Q: What surface of the target does the binder cover?

A: The target is a chromo domain-containing protein from Gamasina mites. The binder, a nanobody, covers a face made mainly of strands and loops, where hydrophobic side chains lie among charged ones. Every structure and effect described here is predicted, and none comes from measurement.

Q: The target sequence is: MVSAEEKKDELRSDGEKKEKKARGFERGLEAEKILGATDAAGELMFLMKWKDSSDADVVPAKVANVKCPQVVIKYYEERLVWDSSTCGKDKK

The starting nanobody, numbered sequentially along its chain, is: QVQLQESGGGLVQAGGSLRLSCAASGSPISNYLVTWYRQAPGKQREWVATMDTYGNIWYASSVEGRFTLSRDNAKNTVYLQMNSLKPEDTAVYYCNLYYGYDDYWGQGTQVTVSS

How do they meet?

A: Binder L33 in CDR1, W47 in the framework, W58 in CDR2 and Y98 in CDR3 cover a hydrophobic patch of target L35, M45, L47 and V58. Binder D52 and Y54 hydrogen-bond to target T38 and D39, and binder D103 forms a salt bridge with target R23. Each trial changes the parent sequence, meaning the best binder so far.

Q: The first trial makes T53I and Y104Q. In which direction does binding go?

A: Predicted binding deteriorates, so neither change is kept. Binder T53 rests against target A40, whereas I53 only grazes target A37, T38 and D39. Binder position 104 has no steady contact either way. The nanobody shifts and its W47 loses packing on target D55 and A56, which may explain the decline.

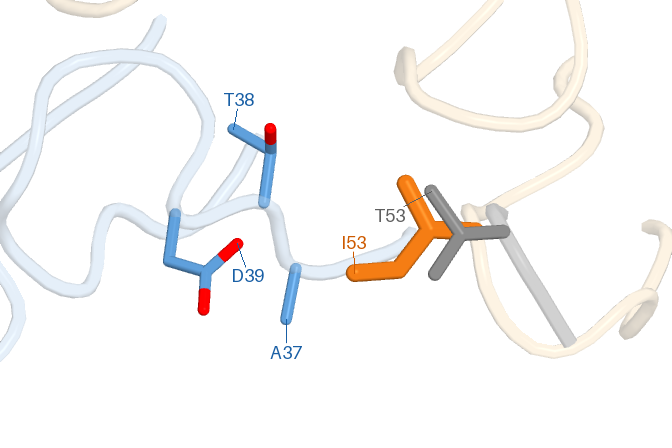
T53I near target A37, T38 and D39, with the old side chain gray, the new one orange and target residues blue. Dashes in these pictures mark polar contacts in a single prediction; the text goes by what most predictions agree on, which may be fewer bonds.

Q: If the parent sequence acquires L33D and D103Y, which way would binding move?

A: Most likely far downward, and the pair is dropped. No reliable pose emerges, so the new contacts are unknown. Plausibly, a charge is unwelcome where binder L33 meets hydrophobic target V58, and tyrosine cannot replace the salt bridge to target R23.

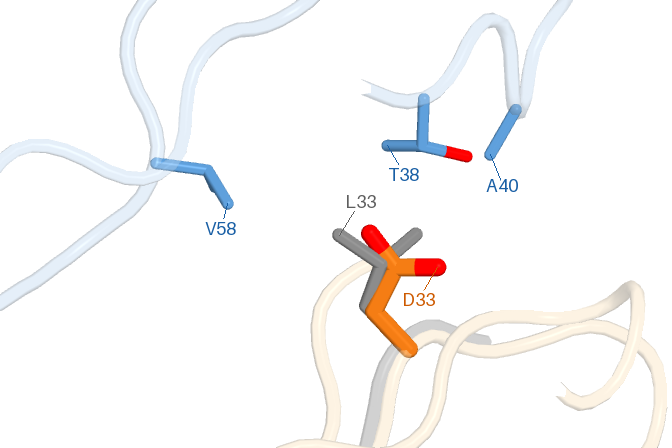
L33D overlaid on the earlier pose, beside target T38, A40 and V58.

Q: How do L33T and D103A alter recognition of the target?

A: Modelled recognition worsens, and the parent sequence stands. In a different pose, binder T33 brushes target A37 and T38 instead of covering target V58, and binder A103 cannot pair with target R23. Either loss could contribute.

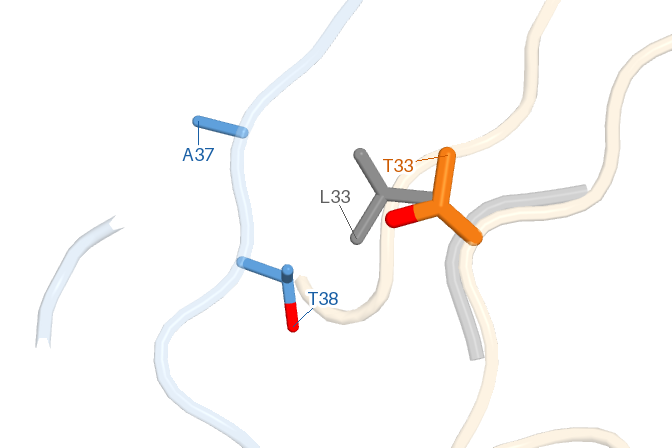
L33T beside target A37 and T38.

Q: Does a variant with N31S and Y54R retain less affinity than the parent sequence?

A: No, it is predicted to hold more, and both changes carry forward. Binder position 31 has no steady contact before or after, and R54 gives up the tyrosine's hydrogen bond and packing with target D39. Elsewhere, binder Y101 gains a hydrogen bond to target E43 and packing on target P60. Arginine may suit the acidic neighbourhood, but contacts at the changed positions do not explain the gain.

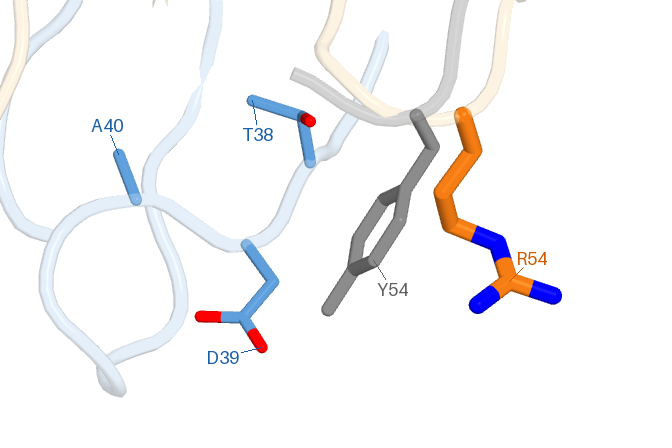
Y54R with target T38, D39 and A40.

Q: After Y98R and D103S, does binding go down?

A: Yes, computed binding falls, so both are discarded. Binder Y98 lies against target R23, M45 and V58, while R98 meets target L47 and V58 in a different pose. Binder S103 loses the salt bridge to target R23. A charged side chain is probably a poor substitute for a ring on this largely hydrophobic patch.

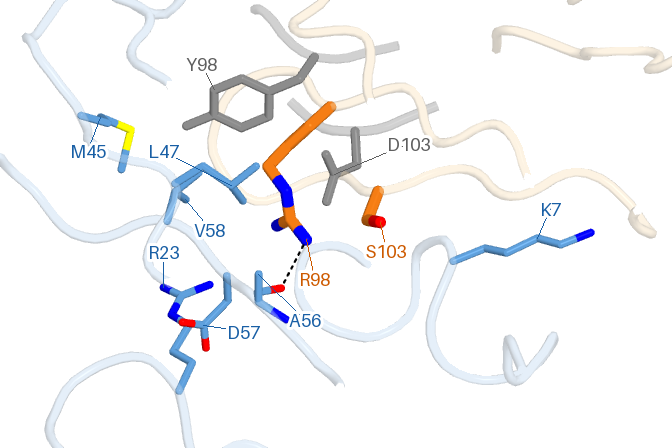
Y98R and D103S with target R23, M45, L47 and V58.

Q: For Y99F with Y101W, what is the direction of any change in binding?

A: The prediction is about level, and the parent sequence stays. Binder F99 keeps the contact with target A41 and adds target A40. Binder W101 loses the tyrosine's hold on target E43 and P60. The gain and loss may offset each other.

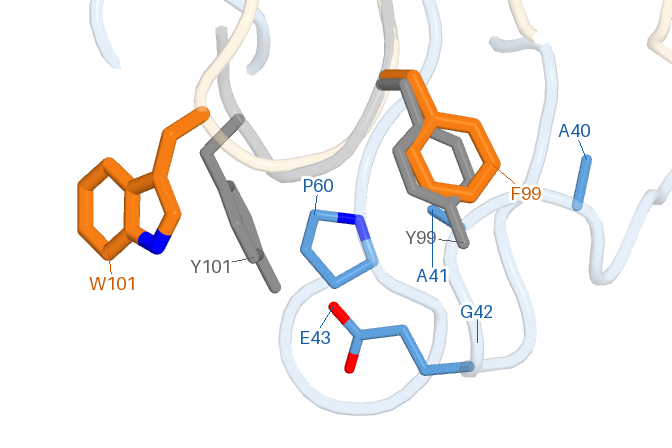
Y99F and Y101W with target A40, A41, E43 and P60.

Q: Suppose the parent sequence takes on T50K and T53I. Where would binding move?

A: Sharply downward in the prediction, so neither is adopted. Beforehand, binder T50 just reaches target L47, and binder T53 has no steady partner. The variant cannot be placed with confidence. A long, charged lysine may fit badly beside that leucine, though T53I also features in an earlier decline.

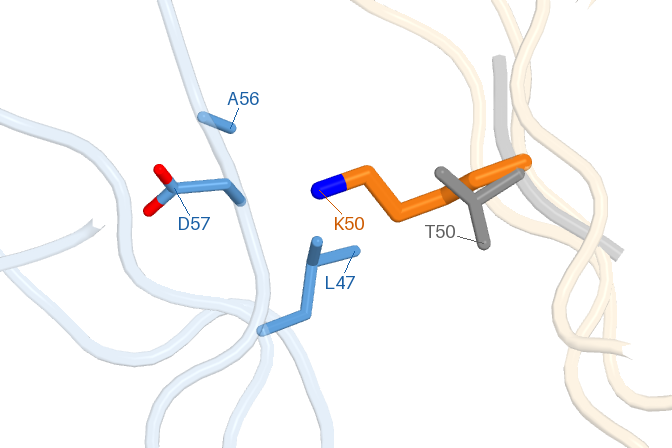
T50K overlaid on the earlier pose, beside target L47, A56 and D57.

Q: What do W58F and D103S do to recognition?

A: Predicted recognition is roughly unchanged, and the parent sequence is retained. Binder W58 hydrogen-bonds to the backbone of target L35 and lies on target G36 and L47, while binder D103 pairs with target R23. Neither replacement makes a lasting contact, and the pose is different. The contacts do not explain why this costs so little.

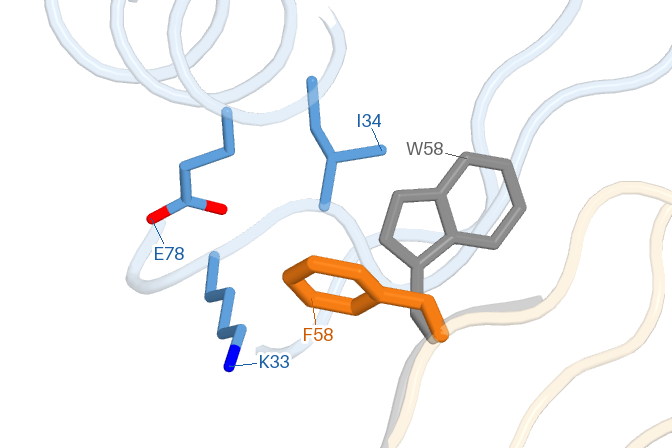
W58F with target K33, I34 and E78.

Q: With Y99R and D103S, is less affinity retained?

A: Yes, less is expected, and the changes are set aside. Binder R99 loses the tyrosine's contact with target A41, and binder S103 only skims target E19 instead of pairing with target R23. As the pose shifts, binder Y101 also leaves target E43 and P60, suggesting that CDR3 loosens more broadly.

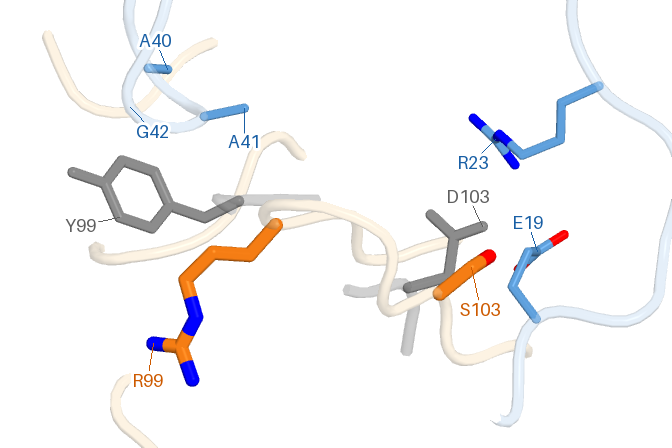
Y99R and D103S with target E19, R23, A40 and A41.

Q: Does binding fall after S31L and L33I?

A: No, predicted binding rises, and this becomes the parent sequence. Binder L33 touches target T38 and V58, and I33 keeps only the valine. Binder position 31 still has no steady contact. The pose shifts and binder T50 settles against target L47. Isoleucine's branching may seat the nanobody better, but the two changes are not tested separately.

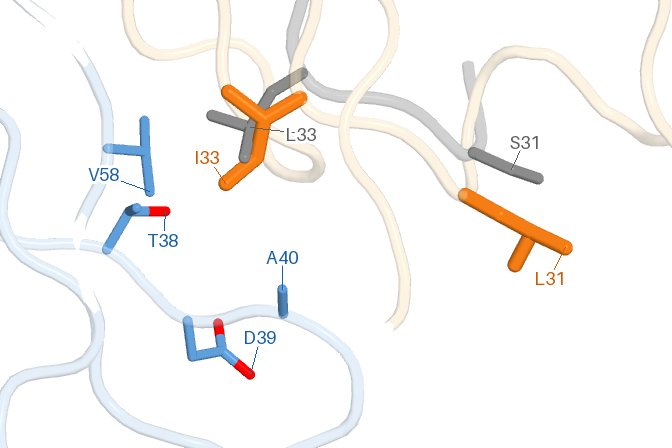
S31L and L33I with target T38, D39, A40 and V58.

Q: Which direction does binding take with Y101F and D103N?

A: Modelled binding deteriorates, so neither carries forward. In the parent sequence, binder Y101 hydrogen-bonds to target E43 and K62 and leans on target E43 and P60. Phenylalanine lacks the hydroxyl and holds none of these as the pose shifts. Binder N103 still touches and hydrogen-bonds to target R23, but without the charge pairing. Both polar losses may matter.

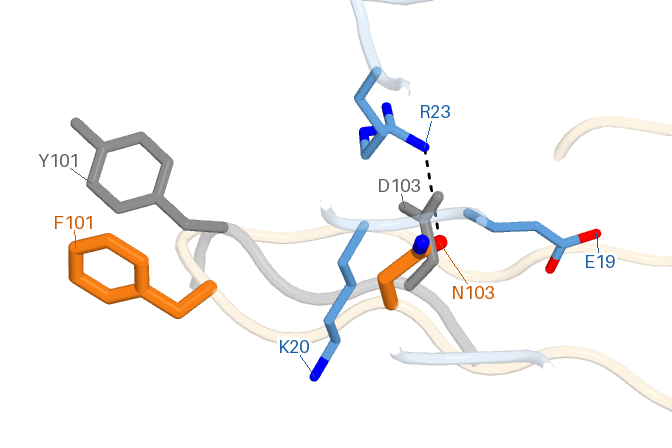
Y101F and D103N with target E19, K20 and R23.

Q: If I33L and R54G enter the parent sequence, which way would binding go?

A: Most likely steeply downward, and both are rejected. Binder L33 keeps target V58 and adds target T38. Binder R54 forms a salt bridge with target D39 in the current parent sequence, and glycine removes it. The pose shifts, and binder Y101 loses target E43. The missing charge and a more flexible CDR2 are plausible causes.

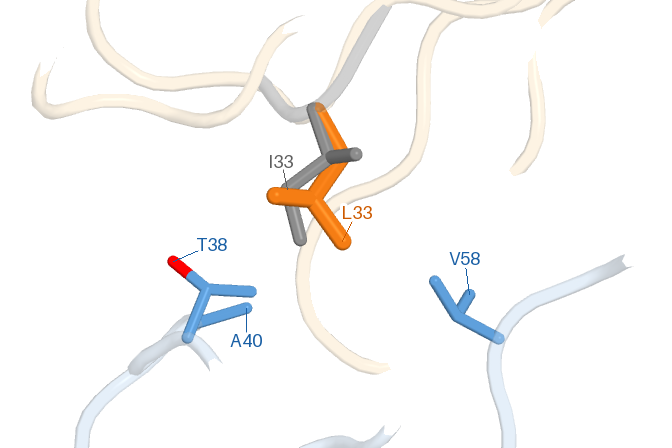
I33L with target T38, A40 and V58.

Q: How is recognition affected by R54N and Y98V?

A: It worsens greatly in the prediction, leaving the parent sequence in place. Binder N54 loses the salt bridge to target D39. Binder V98 scarcely reaches target V58, where tyrosine spans target R23, M45 and V58. The nanobody sits differently, perhaps because two anchors go at once.

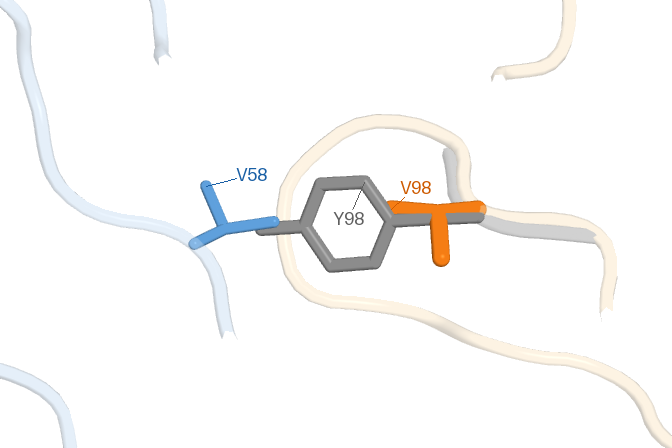
Y98V beside target V58.

Q: On the current parent sequence, do Y98R and D103S leave less affinity?

A: Yes, far less is predicted, and they are not kept. Binder R98 lies on target D57 and V58, giving up target R23 and M45, and binder S103 has no salt bridge. The pose shifts, so binder T53 gains target T38 while binder I33 loses target V58. Since D103S also appears in a level trial, losing the ring is the likelier cause, though unproven.

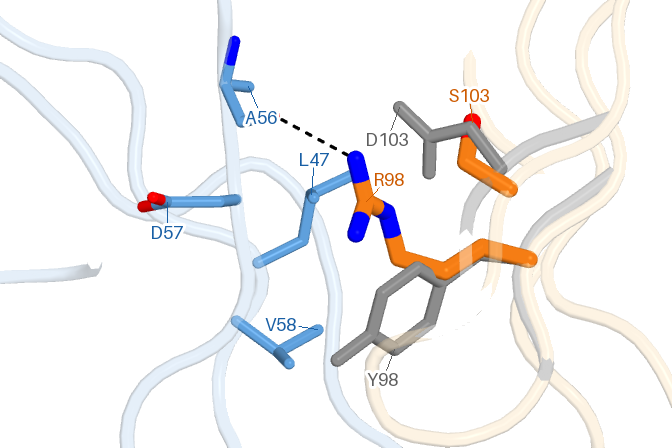
Y98R and D103S with target L47, A56, D57 and V58.

Q: After R54G and W58F, is binding lower?

A: Yes, computed binding is much lower, so the parent sequence holds. Binder G54 cannot bridge to target D39. Binder F58, lacking tryptophan's hydrogen-bond donor, leaves target L35, G36 and L47 for target Y75 and R79. In the shifted pose, binder T53 bonds to target T38 in place of binder D52. The new contacts apparently do not compensate.

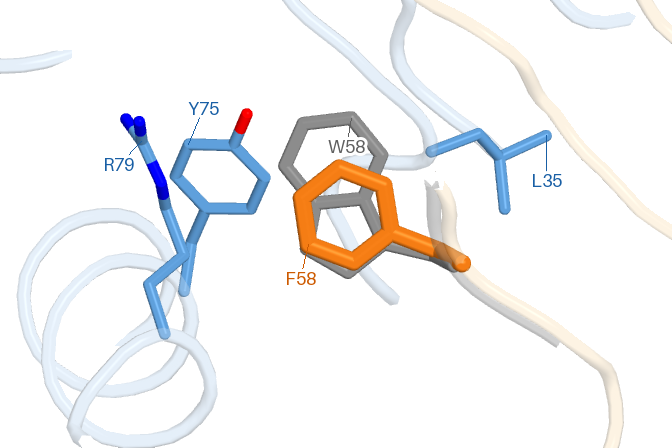
W58F with target L35, Y75 and R79.

Q: For L31S with R54Y, in which direction does binding change?

A: Predicted binding deteriorates, and the pair is dropped. Binder position 31 has no steady contact either way. Binder Y54 replaces the salt bridge to target D39 with a hydrogen bond, and rests on target D39 and A40. The pose shifts, separating binder T50 from target L47 and binder Y101 from target E43, which may outweigh the added packing.

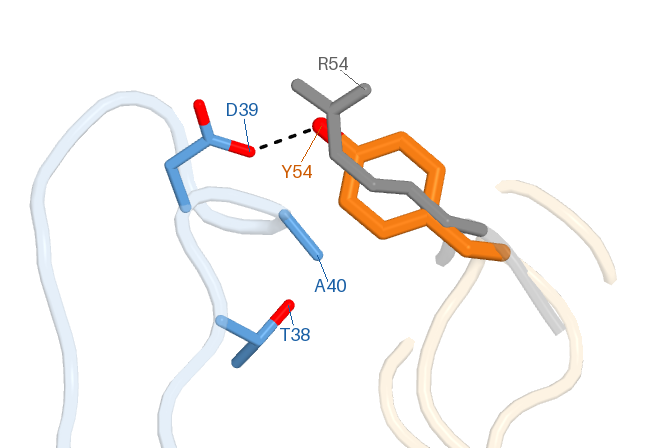
R54Y with target T38, D39 and A40.

Q: Which design is best overall?

A: The one carrying N31L, L33I and Y54R relative to the start. It is predicted to bind far better than the starting nanobody, with moderate confidence in the interface. Its sequence is: QVQLQESGGGLVQAGGSLRLSCAASGSPISLYIVTWYRQAPGKQREWVATMDTRGNIWYASSVEGRFTLSRDNAKNTVYLQMNSLKPEDTAVYYCNLYYGYDDYWGQGTQVTVSS

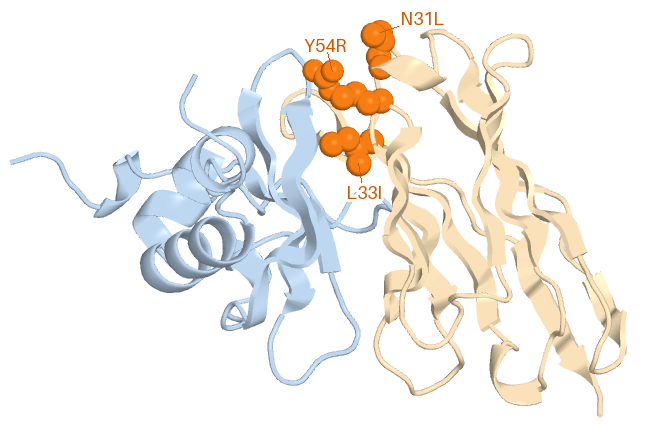
The final complex, with the target pale blue, the binder pale orange and side chains that differ from the start as orange spheres.

Q: What does this target want from a binder?

A: The predictions favor a hydrophobic centre, with binder I33 on target V58, binder W47 and W58 over target L35 and L47, and aromatic binder Y98 across target R23, M45 and V58. Around it they favor matched polar groups: binder R54 against target D39, binder D103 against target R23, and the hydroxyl of binder Y101 towards target E43 and K62. Binder Y37, W47 and D52 supply hydrogen bonds but are never varied, and binder L31 has no clear contact role.

The predictions disfavor variants with a polar side chain at binder position 33, lysine at 50, isoleucine at 53, glycine or asparagine at 54, or no ring at 98. Binder W58 and D103 are less certain needs, since replacing both is tolerated once. All changes come in pairs, so each single-position preference remains an inference.